A minibinder against galactose oxidase

The starting design is an 86-residue minibinder modelled against galactose oxidase from Alteromonadaceae, possibly a single domain of the enzyme. Nothing here is measured: the structures are computed, and the effect of each sequence change is inferred from the modelled interface.

Target sequence: MFNSKEQINCSKQVANAWRESHVCNWNKSGAVITYMGNVTGWRDAVRHPQDYCPGCLAFTANGEIWETIGGNDQHGANAWRLISSDVGGDA

Starting design: QPPPVTDQELEELLERYYKYGVEEMEKRGFPPEEASFLKDRIYDALFRLSQKAPEFTAEDVDKALKDAVEIFLKNGAKGKFRFPNQ

Predicted complex (target, then binder):
Amino acid sequence: MFNSKEQINCSKQVANAWRESHVCNWNKSGAVITYMGNVTGWRDAVRHPQDYCPGCLAFTANGEIWETIGGNDQHGANAWRLISSDVGGDA
Amino acid sequence: QPPPVTDQELEELLERYYKYGVEEMEKRGFPPEEASFLKDRIYDALFRLSQKAPEFTAEDVDKALKDAVEIFLKNGAKGKFRFPNQ
């Protein structure tokens, strides 16, 4: 299932709230992973799409949004697809 | 009651256990490309700790990361990794 623009925006707000709610500074970098509007994990970078259901989103601190695509719930997704980037935030 | 873990303590513990895990992987003959899966297991352990309580100590982190690395060294990259909706 593809995330709608509205679902992506809601998930972005949830991910930002998660980063603000934690005392550890490391949660203000990397990528916040969401599924169906809930934070489900954190990583220093997106990788290993097969570890995620299709339709997960990742929100990087530099403004990129990634989505897992293809595959299925049993075997995991086939790839992370970049669906939005902030050209100036790559640092 | 010990104070909550600081950001510096957390970063030092993460680096320490990742380095320890990589060194043990090399000694035991793990494929070097599996290091990124070790890293994932370490981050998942920290995430799970953060979901149990709003604050946690350096001792809590130490135990969680140690356990995650030891489990990885026992099972390798083929150990179960949770999908997000568990």

The binder's first helix rests on the target's C24 to W26 loop. Its second helix runs from the target's R43, R47 and H48 to W18, and its C-terminal loop lies against the target's D51 to C53. Mutations always refer to the binder, and each variant is compared with the working design, the best so far.

How would you characterise binding with D7L and D40S? In the first helix, D7 touches the target's C24 and hydrogen-bonds to N25. In the second, D40 forms salt bridges with the target's R43 and R47 and hydrogen-bonds to H48.

Prediction: Greatly impaired. The model finds no convincing pose. Losing either carboxylate could be responsible.

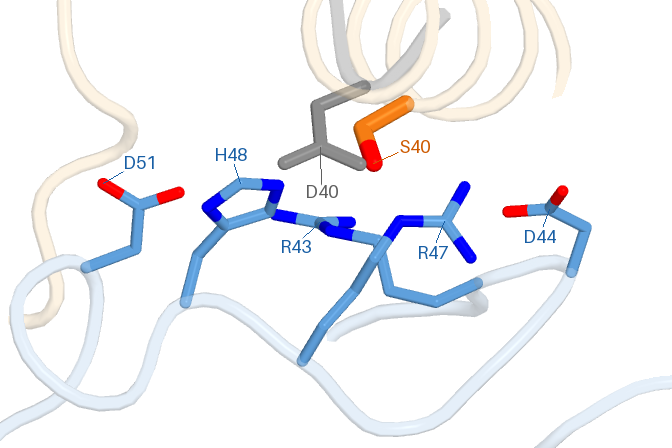
D40S beside the target's R43, R47 and H48, with the old side chain gray, the new one orange and target residues blue. Only one of the repeated predictions is pictured each time, with dashes for its possible hydrogen bonds; the discussion ignores those that don't recur across predictions.

Would we regret ordering F83L with N85F? In the C-terminal loop, F83 lies against the target's D51, Y52, C53 and G76, while N85 touches the target's Y35.

Prediction: No, binding improves, and this becomes the working design. L83 nestles against the target's T40 and Y52 and makes backbone-to-backbone hydrogen bonds with D51 and C53, which F85 also touches. The loop seems better seated, though neither mutation can claim sole credit.

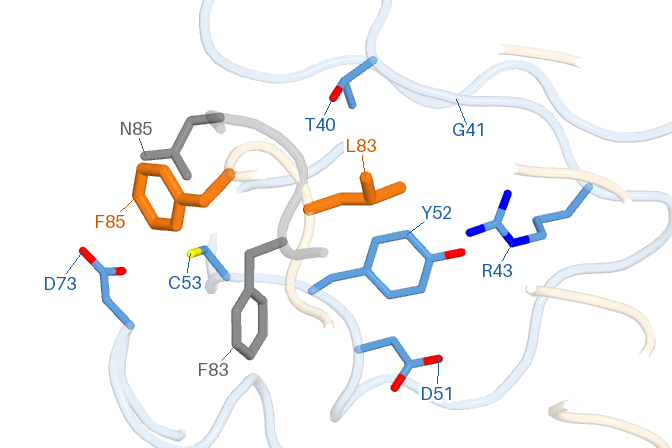
F83L and N85F near the target's T40, D51, Y52 and C53.

Does a variant with D40T, L46V and L83F gain or lose affinity? D40 holds the target's arginines, L46 in the second helix covers the target's W26, and L83 sits on the target's T40 and Y52.

Prediction: It loses a great deal. No reliable pose emerges. Removing the charge at binder position 40 is one suspect among three changes.

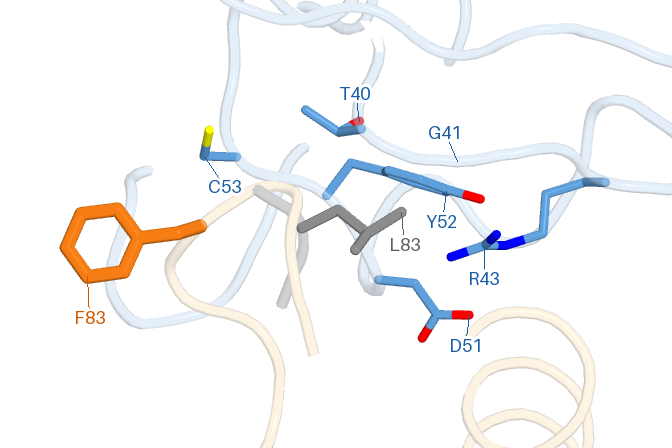
L83F near the target's T40 and Y52.

What happens when the binder carries D40Y alone, replacing the aspartate that engages the target's R43, R47 and H48?

Prediction: Binding deteriorates sharply. Again the model cannot place the binder with confidence. A bulky, neutral ring probably cannot substitute for a compact anion at this basic patch.

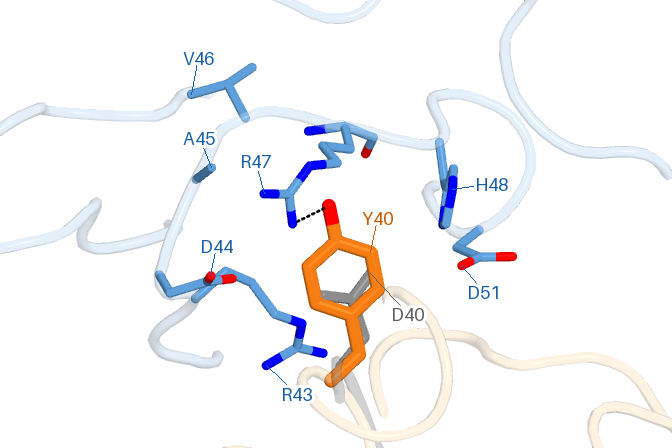
D40Y beside the target's R43, R47 and H48.

Is the binder improved by R82Y? This loop arginine hydrogen-bonds to the backbone of the target's Q50, D73 and Q74 and lies along Y52, C53, H75 and G76.

Prediction: It appears not; binding worsens. Y82 only grazes the target's D51 and Y52, and neighbouring L83 loses its backbone hydrogen bonds. Arginine's long reach and multiple donors likely pin the loop down.

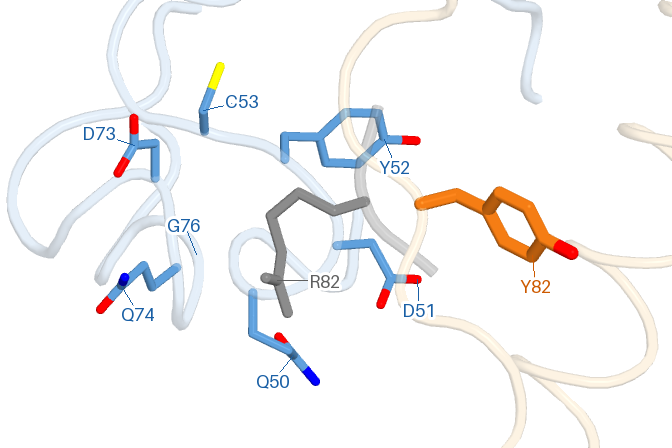
R82Y among the target's Q50, Y52, D73 and Q74.

What is the binding outcome of D44T, S50D and P84A? The binder's D44 and S50, both in the second helix, brush the target's R43 and H22 respectively. Loop residue P84 rests on the target's Y35, T40 and C53.

Prediction: Severely impaired. T44 hydrogen-bonds to the target's R43 and D50 to the target's H22, but A84 makes no lasting contact. Losing proline's packing and rigidity may outweigh the new bonds, although it is not tested alone.

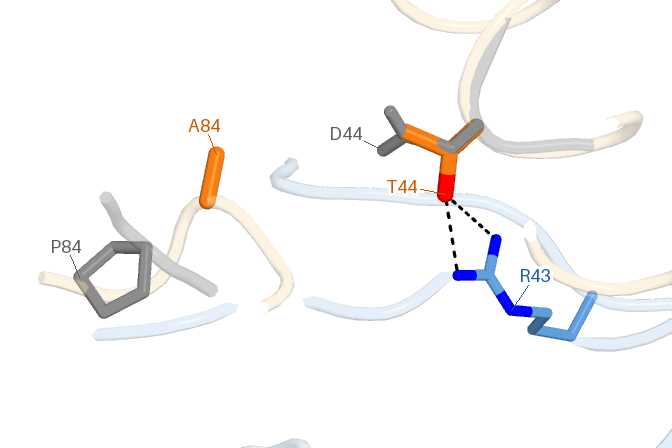
P84A and D44T with the target's R43, the old binder laid onto the new pose.

Would we regret ordering F37M, R82N and F85Y together? F37, in the second helix, covers the target's H48, Q50 and D51. R82 bonds to the target's backbone, and F85 touches the target's C53.

Prediction: Probably; binding gets much worse. M37 and Y85 only skim the surface, N82 contacts just the target's D51, and L83's backbone bonds disappear. The loop seems to loosen, as with R82Y.

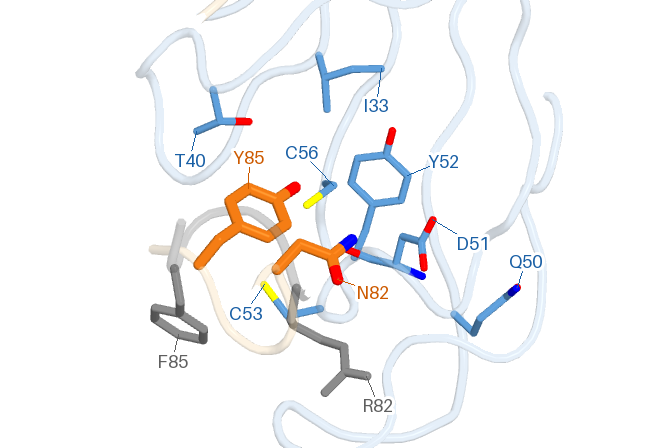
R82N and F85Y near the target's Q50, D51, Y52 and C53.

Does affinity rise or fall with L83M, which replaces the leucine lying on the target's T40 and Y52?

Prediction: Neither; it is about unchanged, and we keep leucine. Methionine preserves those contacts and the backbone bonds while also reaching the target's I33 and G41. Either flexible nonpolar side chain apparently fits.

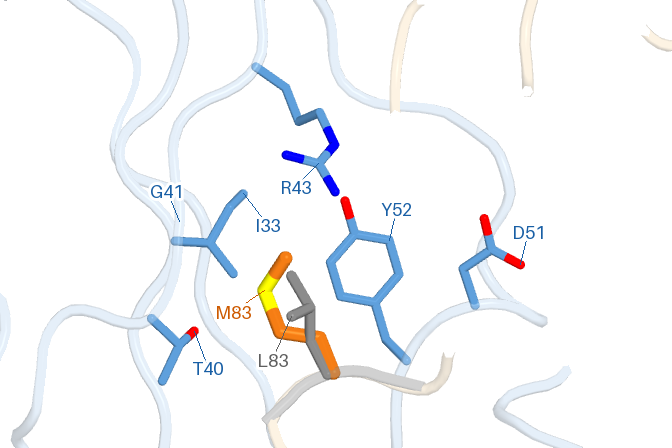
L83M beside the target's I33, T40, G41 and Y52.

What happens to binding if that same leucine, against the target's T40 and Y52, changes by L83E?

Prediction: It probably deteriorates. Glutamate keeps the backbone bonds and gains a salt bridge to the target's R43, but leaves T40, and F85 comes off the target's C53. Nonpolar packing seems worth more here than an ion pair.

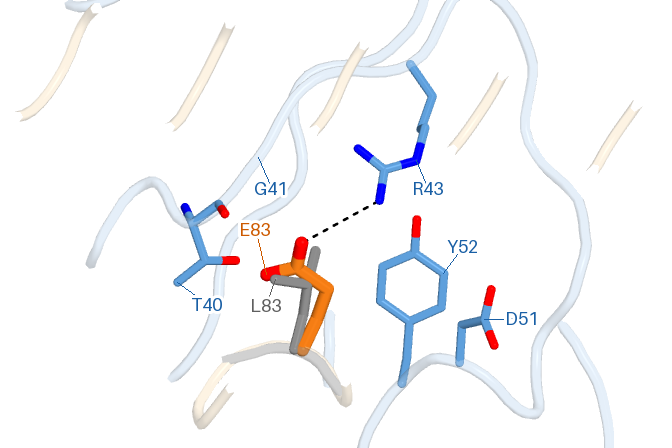
L83E near the target's T40, R43 and Y52.

Is the binder improved by L10S, F37N and F85T? L10, in the first helix, lies on the target's C24 and W26, F37 on its H48, Q50 and D51, and F85 on its C53.

Prediction: It appears not; binding weakens. S10 and N37 keep only faint contact, and T85 has none that persists. All three give up hydrophobic surface, so the cost may be shared.

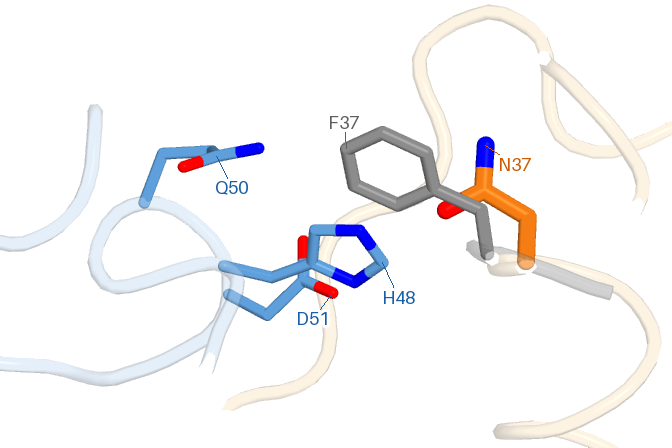
F37N beside the target's H48, Q50 and D51.

How would you characterise F37A alone, which removes the ring from the target's H48, Q50 and D51?

Prediction: Binding is greatly impaired. Alanine makes no stable contact, and the binder's R41 loses its salt bridge to the target's D51. The ring probably steadies this end of the helix. The contacts do not explain why the preceding triple variant suffers less.

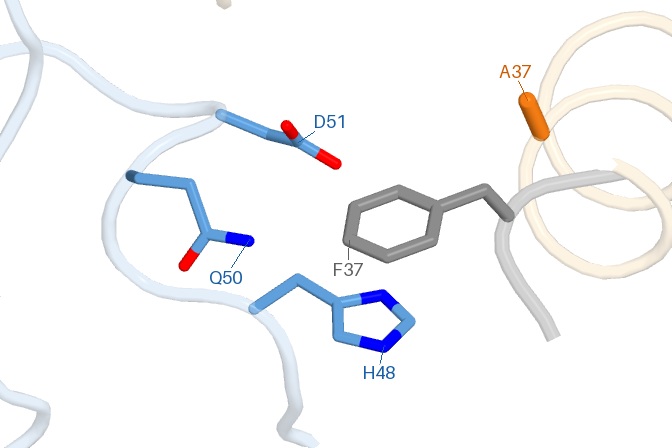
F37A beside the target's H48, Q50 and D51.

Would we regret ordering D40E, lengthening the acid that pairs with the target's R43 and R47 and hydrogen-bonds to H48?

Prediction: Probably; binding gets much worse. Both salt bridges survive, but the H48 hydrogen bond gives way to simple packing. Together with D40Y, this suggests that the site needs aspartate's geometry, and charge alone is insufficient.

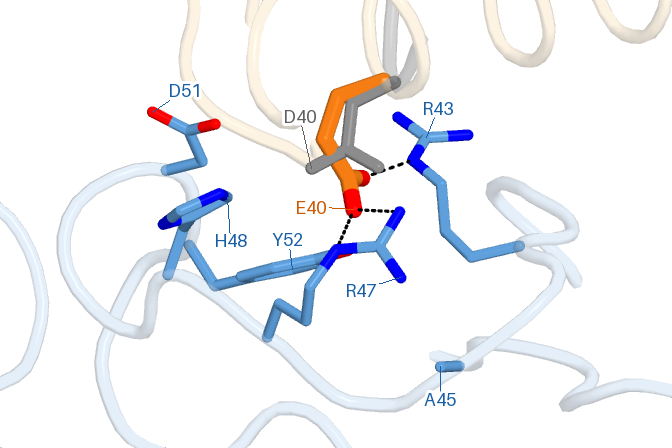
D40E among the target's R43, R47 and H48.

Does Y43D gain or lose affinity? This second-helix tyrosine leans on the target's W42 and D44.

Prediction: It gains, and becomes the working design. The binder's D43 forms a salt bridge with the target's R47 and a hydrogen bond to the backbone of the target's D44, while the binder's F47 now reaches W42. These gains apparently outweigh the nearby like charge and the loss of D40's salt bridge to the target's R43.

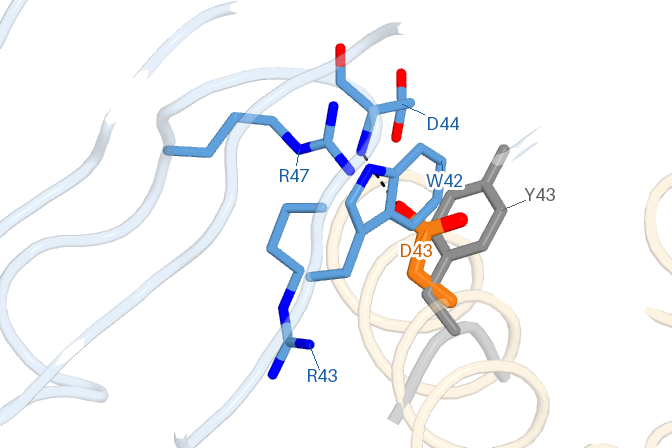
Y43D beside the target's W42, R43, D44 and R47.

What happens when the binder carries Q1N, Q51M and K78D? Loop residues Q1 and K78 have no regular contact with the target, while Q51, in the second helix, hydrogen-bonds to the target's W18.

Prediction: Binding probably improves, and we carry all three forward. M51 merely brushes the target's W18, and N1 and D78 stay clear of the interface. The contacts offer no explanation for the gain.

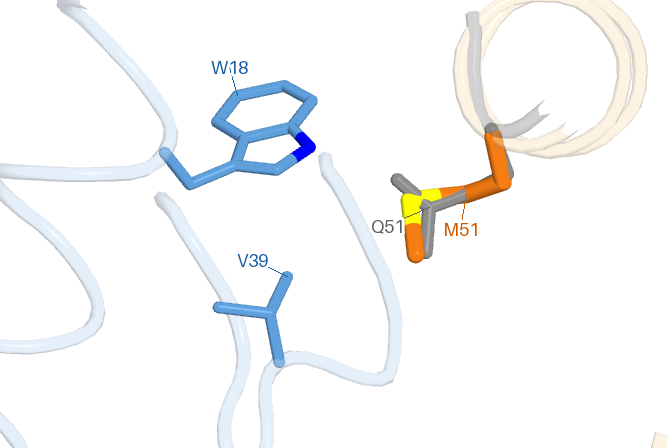
Q51M near the target's W18 and V39.

Is the binder improved by K39E, F47V and R82H? In the second helix, K39 pairs with the target's D44, and F47 fills a patch formed by the target's W18 and V39 to W42. R82 grips the target's backbone.

Prediction: It appears not; binding worsens greatly. The binder shifts position. E39 pairs with the target's R47 but faces the acidic D44, V47 reaches only the target's G41 and W42, and H82 loses hold. Any of these could contribute.

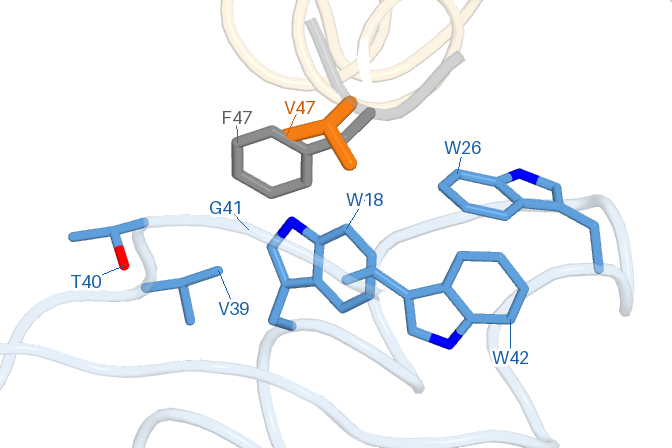
F47V beside the target's W18 and V39 to W42.

What is the binding outcome of F81Y with L83F? In the loop, F81 rests on the target's D51, and L83 on its T40 and Y52.

Prediction: Greatly impaired. F83 retains leucine's contacts, but Y81 hardly meets the target's D51, and R82 comes away from the target's Y52 and C53. Extra bulk on either side may displace the arginine, though we cannot separate the two mutations.

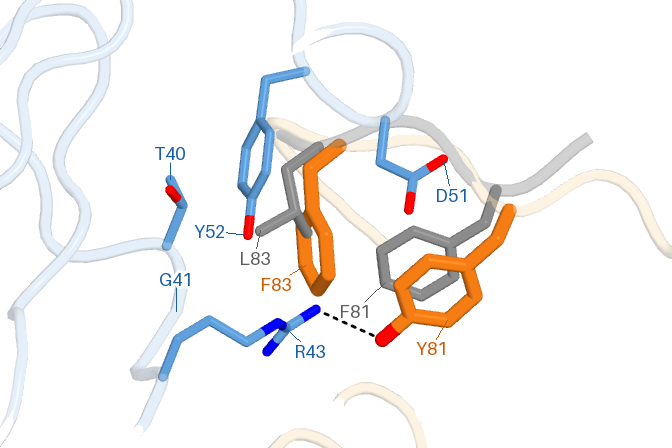
L83F and F81Y near the target's T40, D51 and Y52.

The best design overall carries Q1N, Y43D, Q51M, K78D, F83L and N85F. It is predicted to bind far better than the start, with a confidently modelled interface.

Final design: NPPPVTDQELEELLERYYKYGVEEMEKRGFPPEEASFLKDRIDDALFRLSMKAPEFTAEDVDKALKDAVEIFLKNGADGKFRLPFQ

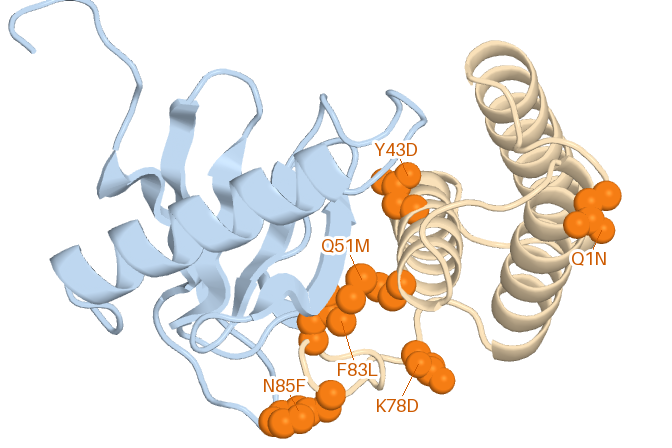
The final complex, with the target pale blue, the binder pale orange and side chains that differ from the start as orange spheres.

So what does this target want? On the binder's second helix, the predictions favor aspartates at 40 and 43, facing the target's R43, R47 and H48, and phenylalanine at 37, against H48. In the binder's loop they favor arginine at 82 to bond with the target's backbone, and leucine or methionine at 83 to cover the target's T40 and Y52. The binder's L10, L46, F47, F81, P84 and F85 supply nonpolar packing that looks worth keeping, although none is changed alone.

The predictions argue against lengthening or neutralising the binder's D40, trimming F37, replacing R82 or putting an acid at 83. A new salt bridge or hydrogen bond is not enough to expect better binding when it costs existing packing or precise geometry.